# Substitutions in a minibinder against a Lacibacter DUF4369 protein

An arginine on a loop of the target, the DUF4369 domain-containing protein from Lacibacter, stood out in the starting complex, where it met acidic, basic and aromatic side chains of an 86-residue minibinder. All structures and binding changes here were computed rather than measured, and reflect how a prediction judged each variant's interface.

Target sequence: MKHSLHLLLLLPFFCTAQNDSLIEYSKLVKMTMQPGAFVKLHYDTIGSTDDVHIGLITATSLKDGSAERSVCFTSNGFLVSTILFNERNIQIPVEDLSSFIDALVVMNIEADLNNTRAVEKYRYVSSNFTVLEMQNRHINSKRWDINLYTRYRNINAPVLGMLLSINQKNIGSMLTILQKLKKDLGDDLYKKL

Starting binder: MSFLDLYNSMNDDQKEDFLVFAMAYLQKAAKKHDGKKAEEFLDYSQAQKIEKAIEIFEEDVKEYGNVDDDDPDFDPREYVENLAKQ

Here is the predicted structure of the unmutated complex.
Amino acid sequence: MKHSLHLLLLLPFFCTAQNDSLIEYSKLVKMTMQPGAFVKLHYDTIGSTDDVHIGLITATSLKDGSAERSVCFTSNGFLVSTILFNERNIQIPVEDLSSFIDALVVMNIEADLNNTRAVEKYRYVSSNFTVLEMQNRHINSKRWDINLYTRYRNINAPVLGMLLSINQKNIGSMLTILQKLKKDLGDDLYKKL
Amino acid sequence: MSFLDLYNSMNDDQKEDFLVFAMAYLQKAAKKHDGKKAEEFLDYSQAQKIEKAIEIFEEDVKEYGNVDDDDPDFDPREYVENLAKQ
Repeated sequence: MKHSLHLLLLLPFFCTAQNDSLIEYSKLVKMTMQPGAFVKLHYDTIGSTDDVHIGLITATSLKDGSAERSVCFTSNGFLVSTILFNERNIQIPVEDLSSFIDALVVMNIEADLNNTRAVEKYRYVSSNFTVLEMQNRHINSKRWDINLYTRYRNINAPVLGMLLSINQKNIGSMLTILQKLKKDLGDDLYKKL
Repeated sequence: MSFLDLYNSMNDDQKEDFLVFAMAYLQKAAKKHDGKKAEEFLDYSQAQKIEKAIEIFEEDVKEYGNVDDDDPDFDPREYVENLAKQ
């Protein structure tokens, strides 16, 4: 057997669709991917913690002026020019920002509690299948693993290379940044065009 | 038993937990030791990427052991083995 042209082996069943077809995209990304799209992309730097850089991406249709926005999470040291089309960023659509903040508030409180008698998991999933998950390592562990990642919509697997680990000590700083962003979005402080 | 054998023995939720841990580990190991391993298999199918990632994860655990500076007594092999028992 010289070639895996044994593709035969039900490769259609084991060779899942391309990563792009398995990912649930935000409204922003979907807008930019439509054939015939004419879209302005704008990035605002919002803030950072030791773990993550936080930005705001605005996509504006030059056909009708409509806009879609996402909160963008990347590792620190990341070049802005690669954020707009790089699948290595993690996005929360702005319409999910309030519920994402609420989940992070609960996780922050629960991470401060002592003495869990079980392994417990807290999970938030956005409309674009971005996952925020907190799990203690073992019974009575004071250590929580907190991970932000994009999940394939059709299988239980993270998209490889699209995960950010958050130290629990930095949740408060992250909340401060995101709560200010939520307020500023409500005050219409970011340009759409 | 290999990490791939453990992974294949897991249910869907355990598999997700395994892969999340593996990715977090690989990113920490790359920052501490060698920089860019995950990007080398971008041409693979999704299933092939997962199997390759698991292979690299086991190799790095063997070579580097615990990469969590905040928990110096942590044993990543023991954690993965216990995850399969849940």

Each step made its substitutions in the binder that was then the running best.

## Step 1: Lys49Leu

The Lys49Leu variant's predicted interaction lost strength against the starting design. This loop lysine had grazed target Asn19 and Leu160, whereas leucine settled against target Pro12 in a shifted pose.

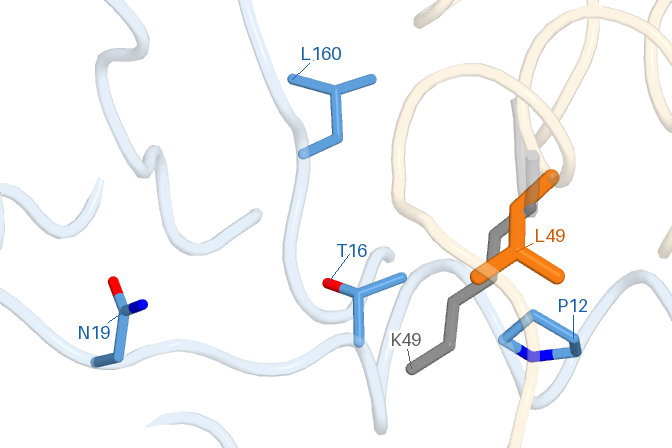
Lys49Leu, with the old side chain gray, the new one orange, and target Pro12, Asn19 and Leu160 blue. In every panel, a dashed line is a polar contact in that particular model; the discussion ignores those that don't recur across predictions.

## Step 2: Glu16Trp and Met23Trp

Introducing Glu16Trp and Met23Trp in helix 2 gave looser predicted binding. Trp16 kept the hydrogen bond to target Tyr149 but lost the salt bridges to Arg123 and Arg151. Trp23 hydrogen-bonded to the backbone of target Pro158, and the pose moved. Aromatic packing probably could not replace the charge pairing, though neither substitution was tested alone.

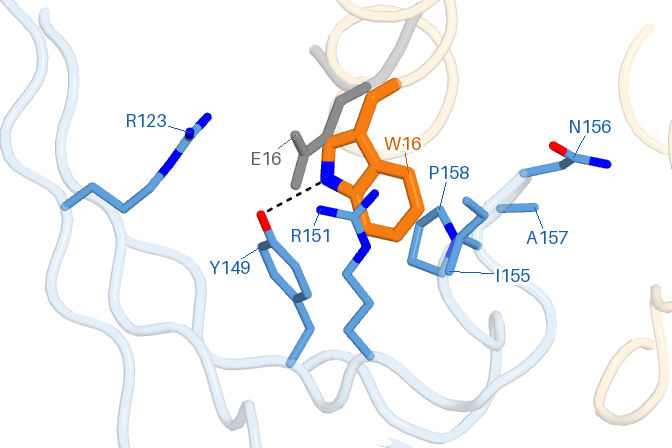
Glu16Trp beside target Arg123, Tyr149 and Arg151.

## Step 3: Asp70Val and Gln86Leu

Asp70Val and Gln86Leu made the design a worse predicted binder. Loop position 70 traded a hydrogen bond to target Asn167 for packing against Arg143, while position 86 made no lasting contact either way. The pose shifted and binder Asp71 lost its salt bridge to target Arg137, which may have added to the cost.

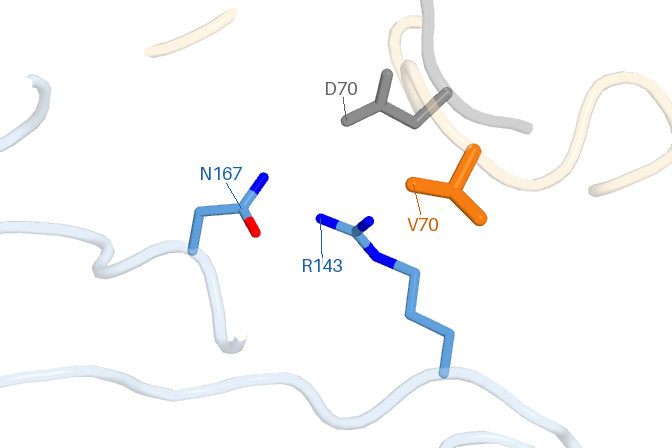
Asp70Val with target Arg143 and Asn167.

## Step 4: Ser45Val and Gln48Gly

Under Ser45Val and Gln48Gly, predicted affinity went up, and both were carried forward. Neither position had touched the target consistently, and afterwards only Val45, in helix 3, brushed target Leu160.

The gain may have come from a change of pose. Binder Leu42 now lay against target Leu160 and Gly161, and binder Gln46 hydrogen-bonded to the Leu160 backbone, although helix 2 gave up packing on target Pro158 and Gly161.

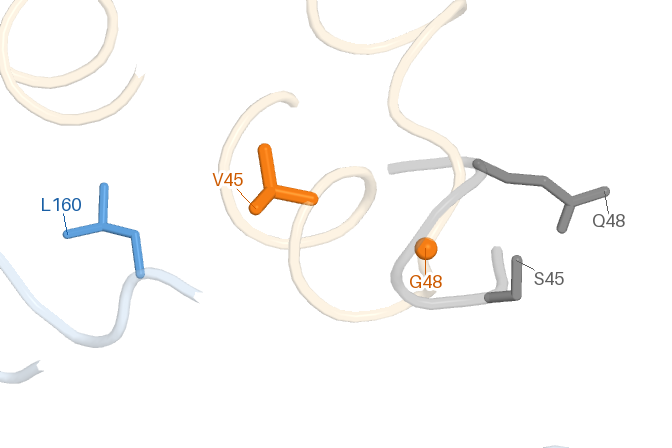
Ser45Val and Gln48Gly near target Leu160, with the old binder laid onto the new pose.

## Step 5: Asp12Asn, Lys36Asn and Ile54Ala

Together, Asp12Asn, Lys36Asn and Ile54Ala pushed predicted binding upward, giving a new running best. In helix 2, Asp12 had only skimmed target Arg153 and Pro158. Neutral Asn12 rested on that proline, as binder Lys15, Glu16 and Leu19 now did too. Positions 36 and 54 stayed off the interface, but indirect contributions could not be excluded.

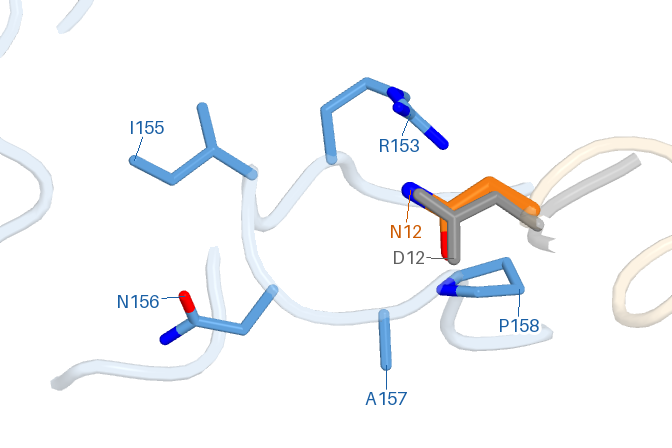
Asp12Asn near target Arg153, Asn156 and Pro158.

## Step 6: Gln46Tyr

The Gln46Tyr variant's modelled interaction was weaker than that of the running best. From helix 3, glutamine had hydrogen-bonded to the backbone of target Leu160 and Gly161. Tyrosine instead leaned on target Arg88, Tyr152, Val159 and Gly161, suggesting that an amide suited this exposed backbone better than a ring.

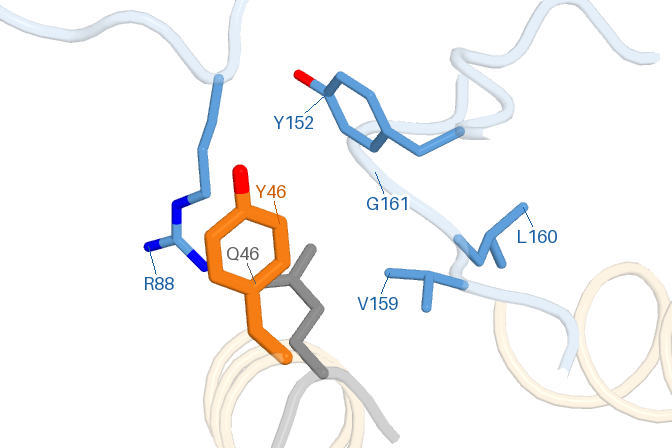
Gln46Tyr among target Arg88, Tyr152, Leu160 and Gly161.

## Step 7: Val20Ile and Met23Tyr

With Val20Ile and Met23Tyr introduced, predicted binding loosened. Both larger helix 2 residues kept their packing partners, and Tyr23 added target Met162. However, binder Glu16 lost its hydrogen bond and packing with target Tyr149, so the extra bulk may have disturbed the neighbouring fit.

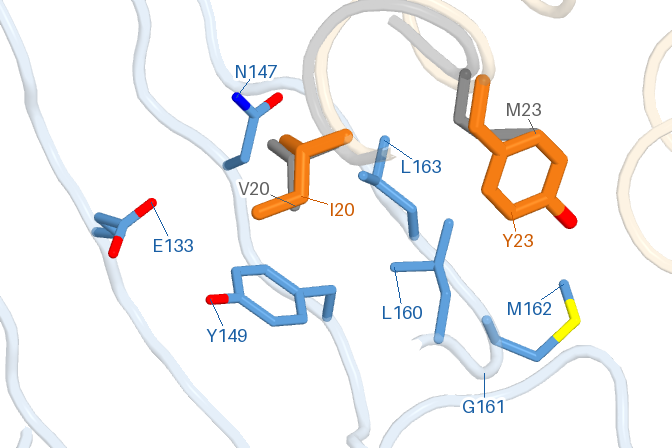
Val20Ile and Met23Tyr facing target Tyr149, Leu160, Met162 and Leu163.

## Step 8: Asp68Ser

Asp68Ser was predicted to make the design bind worse. The loop aspartate had formed a salt bridge with target Arg137, which the short, neutral serine scarcely reached. Negative charge therefore appeared useful here.

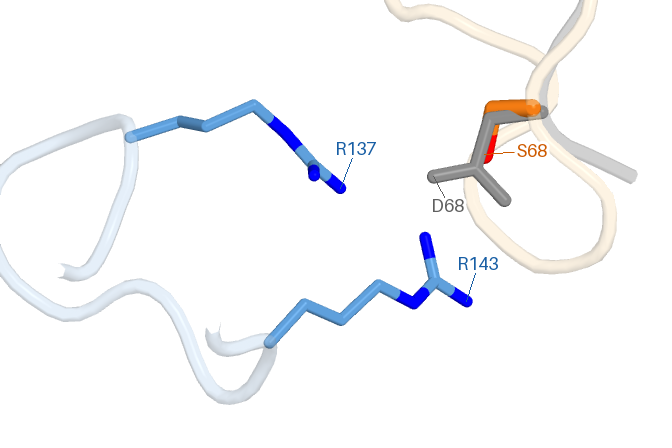
Asp68Ser beside target Arg137 and Arg143.

## Step 9: Tyr7Glu, Asp43Asn and Phe74Met

Under Tyr7Glu, Asp43Asn and Phe74Met, computed affinity went down. Position 7 in helix 1 lost its faint contact with target Ala157 and Pro158. In helix 3, Asn43 replaced a salt bridge to target Arg88 with a hydrogen bond, while loop residue Met74 lay on target Arg137 as phenylalanine had. No single cause could be isolated.

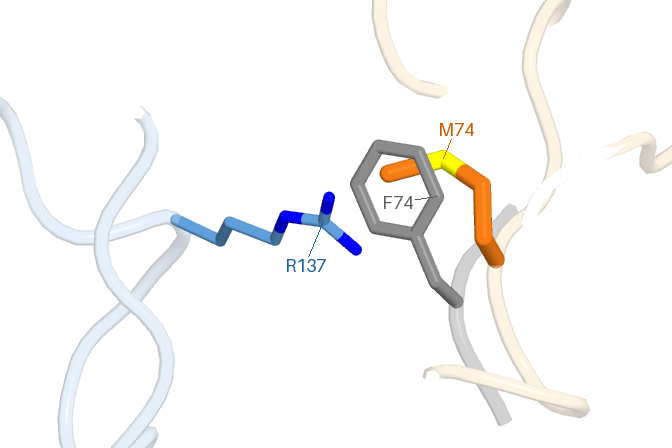
Phe74Met against target Arg137.

## Step 10: Lys28Arg

The Lys28Arg variant roughly kept the predicted strength of the running best and was not adopted. This helix 2 position remained positive beside target Arg137 and now also approached Arg143, so any repulsion presumably persisted.

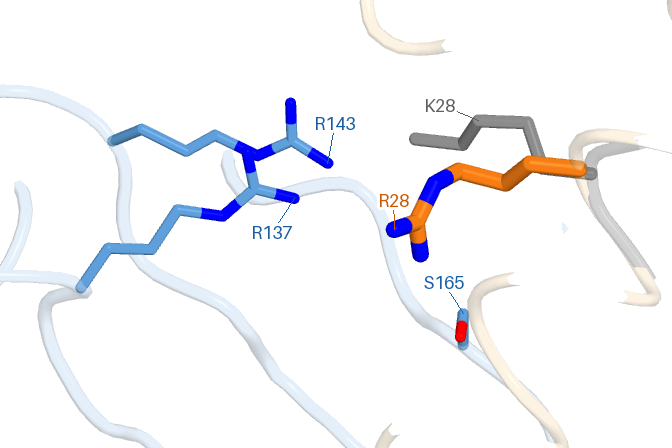
Lys28Arg near target Arg137, Arg143 and Ser165.

## Step 11: Glu16Asn, Leu42Met and Phe74Tyr

Introducing Glu16Asn, Leu42Met and Phe74Tyr led to looser modelled binding. Asn16 still hydrogen-bonded to target Tyr149 but lacked the salt bridges to Arg123 and Arg151. Met42 lost packing with target Leu160 and Met162, and Tyr74 stayed on target Arg137. As in step 2, the missing charge was a plausible cause, here alongside thinner packing.

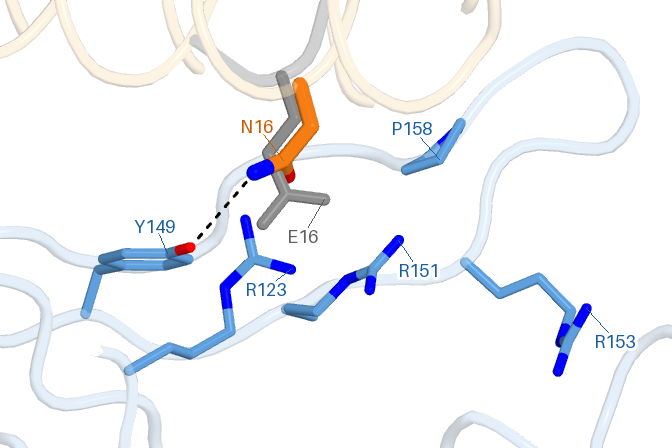
Glu16Asn with target Arg123, Tyr149 and Arg151.

## Step 12: Leu19Ile, Ala24Gly and Tyr79Val

Leu19Ile, Ala24Gly and Tyr79Val made the design a far worse predicted binder. Ile19 kept target Pro158 and added Leu160, Gly24 retained alanine's light contacts, and Val79 in helix 5 lost tyrosine's packing on target Arg137. Glycine and beta-branched residues are generally poorer helix formers than alanine and leucine, so the fold may also have suffered.

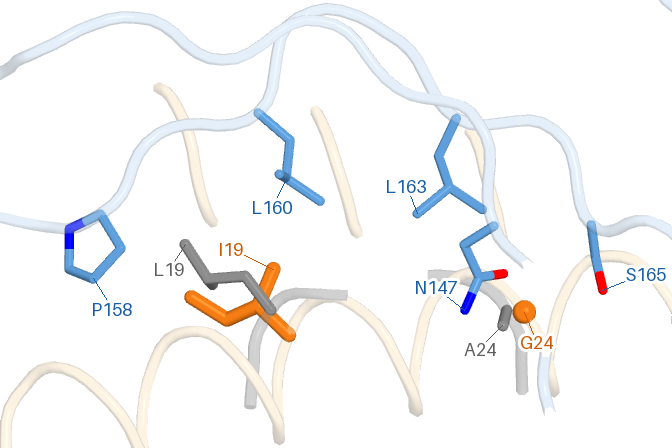
Leu19Ile and Ala24Gly facing target Pro158, Leu160 and Leu163.

## Step 13: Val20Tyr and Lys28Trp

Under Val20Tyr and Lys28Trp, predicted affinity fell sharply. Tyr20 exchanged target Asn147 for Leu160, and Trp28 removed the positive charge near target Arg137 and hydrogen-bonded to Ser165. Binder Glu16 lost its salt bridge to target Arg123, while binder Asn12 and Lys15 left target Pro158. The large rings may have unseated that end of helix 2.

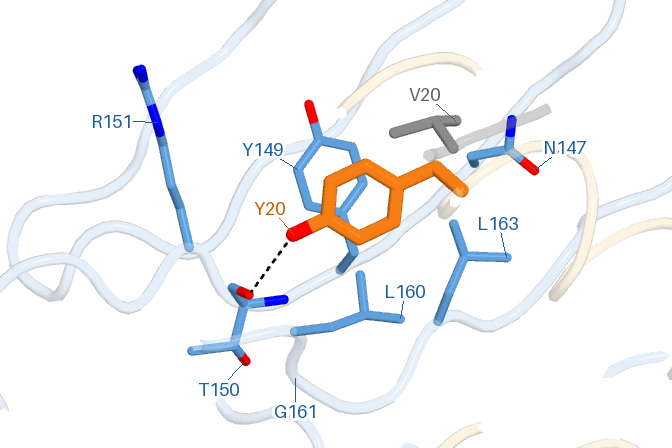
Val20Tyr among target Asn147, Tyr149, Leu160 and Leu163.

## Step 14: Leu19Gln

Leu19Gln pushed predicted binding upward and entered the running best. Leucine had simply rested on target Pro158. Glutamine hydrogen-bonded to the backbone of target Pro158 and Leu160 while packing against Leu160. Its amide probably helped by satisfying backbone groups that a hydrocarbon side chain could only cover.

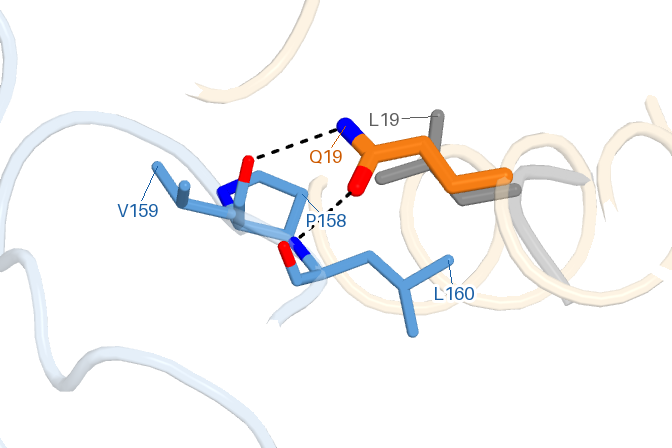
Leu19Gln alongside target Pro158, Val159 and Leu160.

## Step 15: Lys28Arg and Asp43Asn

The variant with Lys28Arg and Asp43Asn about matched the running best in predicted strength, and neither substitution was kept. Position 28, already near target Arg143, also approached Arg137. Asn43 gave up the salt bridge to target Arg88, suggesting that this pairing was dispensable.

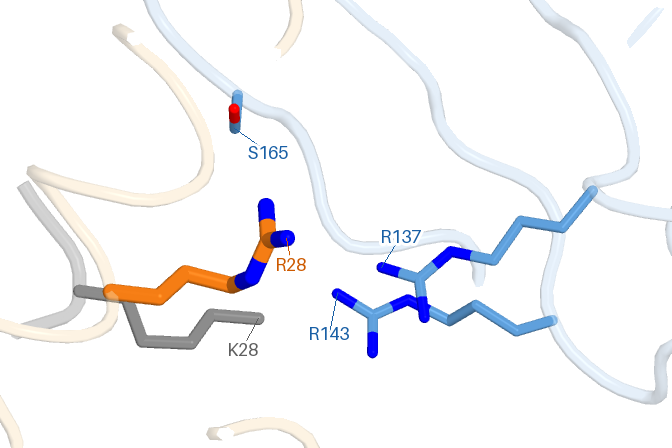
Lys28Arg with target Arg137, Arg143 and Ser165.

## Step 16: Gln46Glu and Ala47Ser

Introducing Gln46Glu and Ala47Ser loosened predicted binding. Glu46 gained a salt bridge to target Arg88 but lost the backbone hydrogen bonds to Leu160 and Gly161, and Ser47 lost a glancing contact with target Gln18. Unlike an amide, a carboxylate cannot donate hydrogen bonds, a possible explanation that echoed step 6.

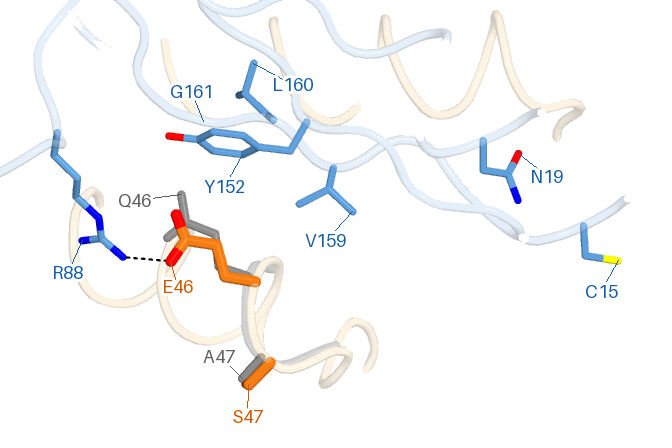
Gln46Glu and Ala47Ser near target Arg88, Leu160 and Gly161.

## Step 17: Gln19Met, Asp71Leu and Phe74Asp

Gln19Met, Asp71Leu and Phe74Asp were predicted to make the design bind far worse. Met19 touched target Pro158 and Leu160 without glutamine's hydrogen bonds. In the binder's loop, Leu71 lost the salt bridge to target Arg137, while Asp74 formed one in place of aromatic packing. That relocated charge apparently could not offset the combined losses.

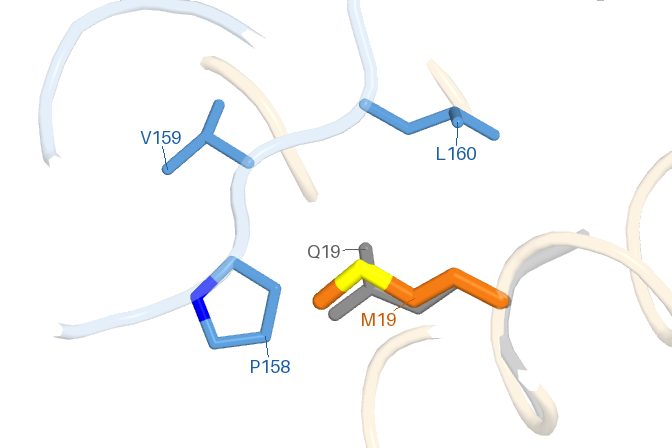
Gln19Met alongside target Pro158, Val159 and Leu160.

## The resulting design

The best design came from step 14 and carried Asp12Asn, Leu19Gln, Lys36Asn, Ser45Val, Gln48Gly and Ile54Ala. Its predicted binding was far better than the start's, and its interface was modelled with confidence.

Final binder: MSFLDLYNSMNNDQKEDFQVFAMAYLQKAAKKHDGNKAEEFLDYVQAGKIEKAAEIFEEDVKEYGNVDDDDPDFDPREYVENLAKQ

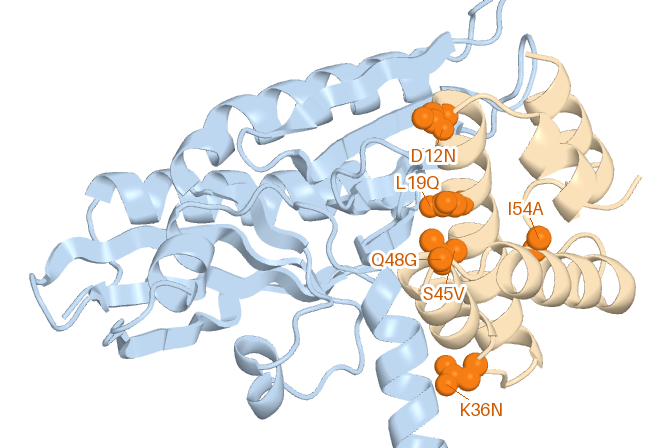
The final complex, with the target pale blue, the binder pale orange and side chains differing from the start as orange spheres.

## What the target favored

The predictions favored glutamines at binder positions 19 and 46, hydrogen-bonding to the target backbone between Pro158 and Gly161. Binder Asn12, Lys15, Leu42 and Val45 packed around that stretch, while Val20 and Met23 covered the neighbouring surface around target Leu163.

They also favored acids facing the target's arginines: binder Glu16 toward Arg123 and Arg151, and binder Asp68 and probably Asp71 toward Arg137. Of these, only Asp68 was tested alone. Not every salt bridge seemed to matter, as binder Asp43 illustrated.

The predictions argued against replacing either glutamine, even for more packing or a new salt bridge. On the less certain evidence of combined substitutions, they also discouraged removing the charge at binder position 16, enlarging positions 20 and 23, placing glycine at 24, or losing the aromatic residues at 74 and 79.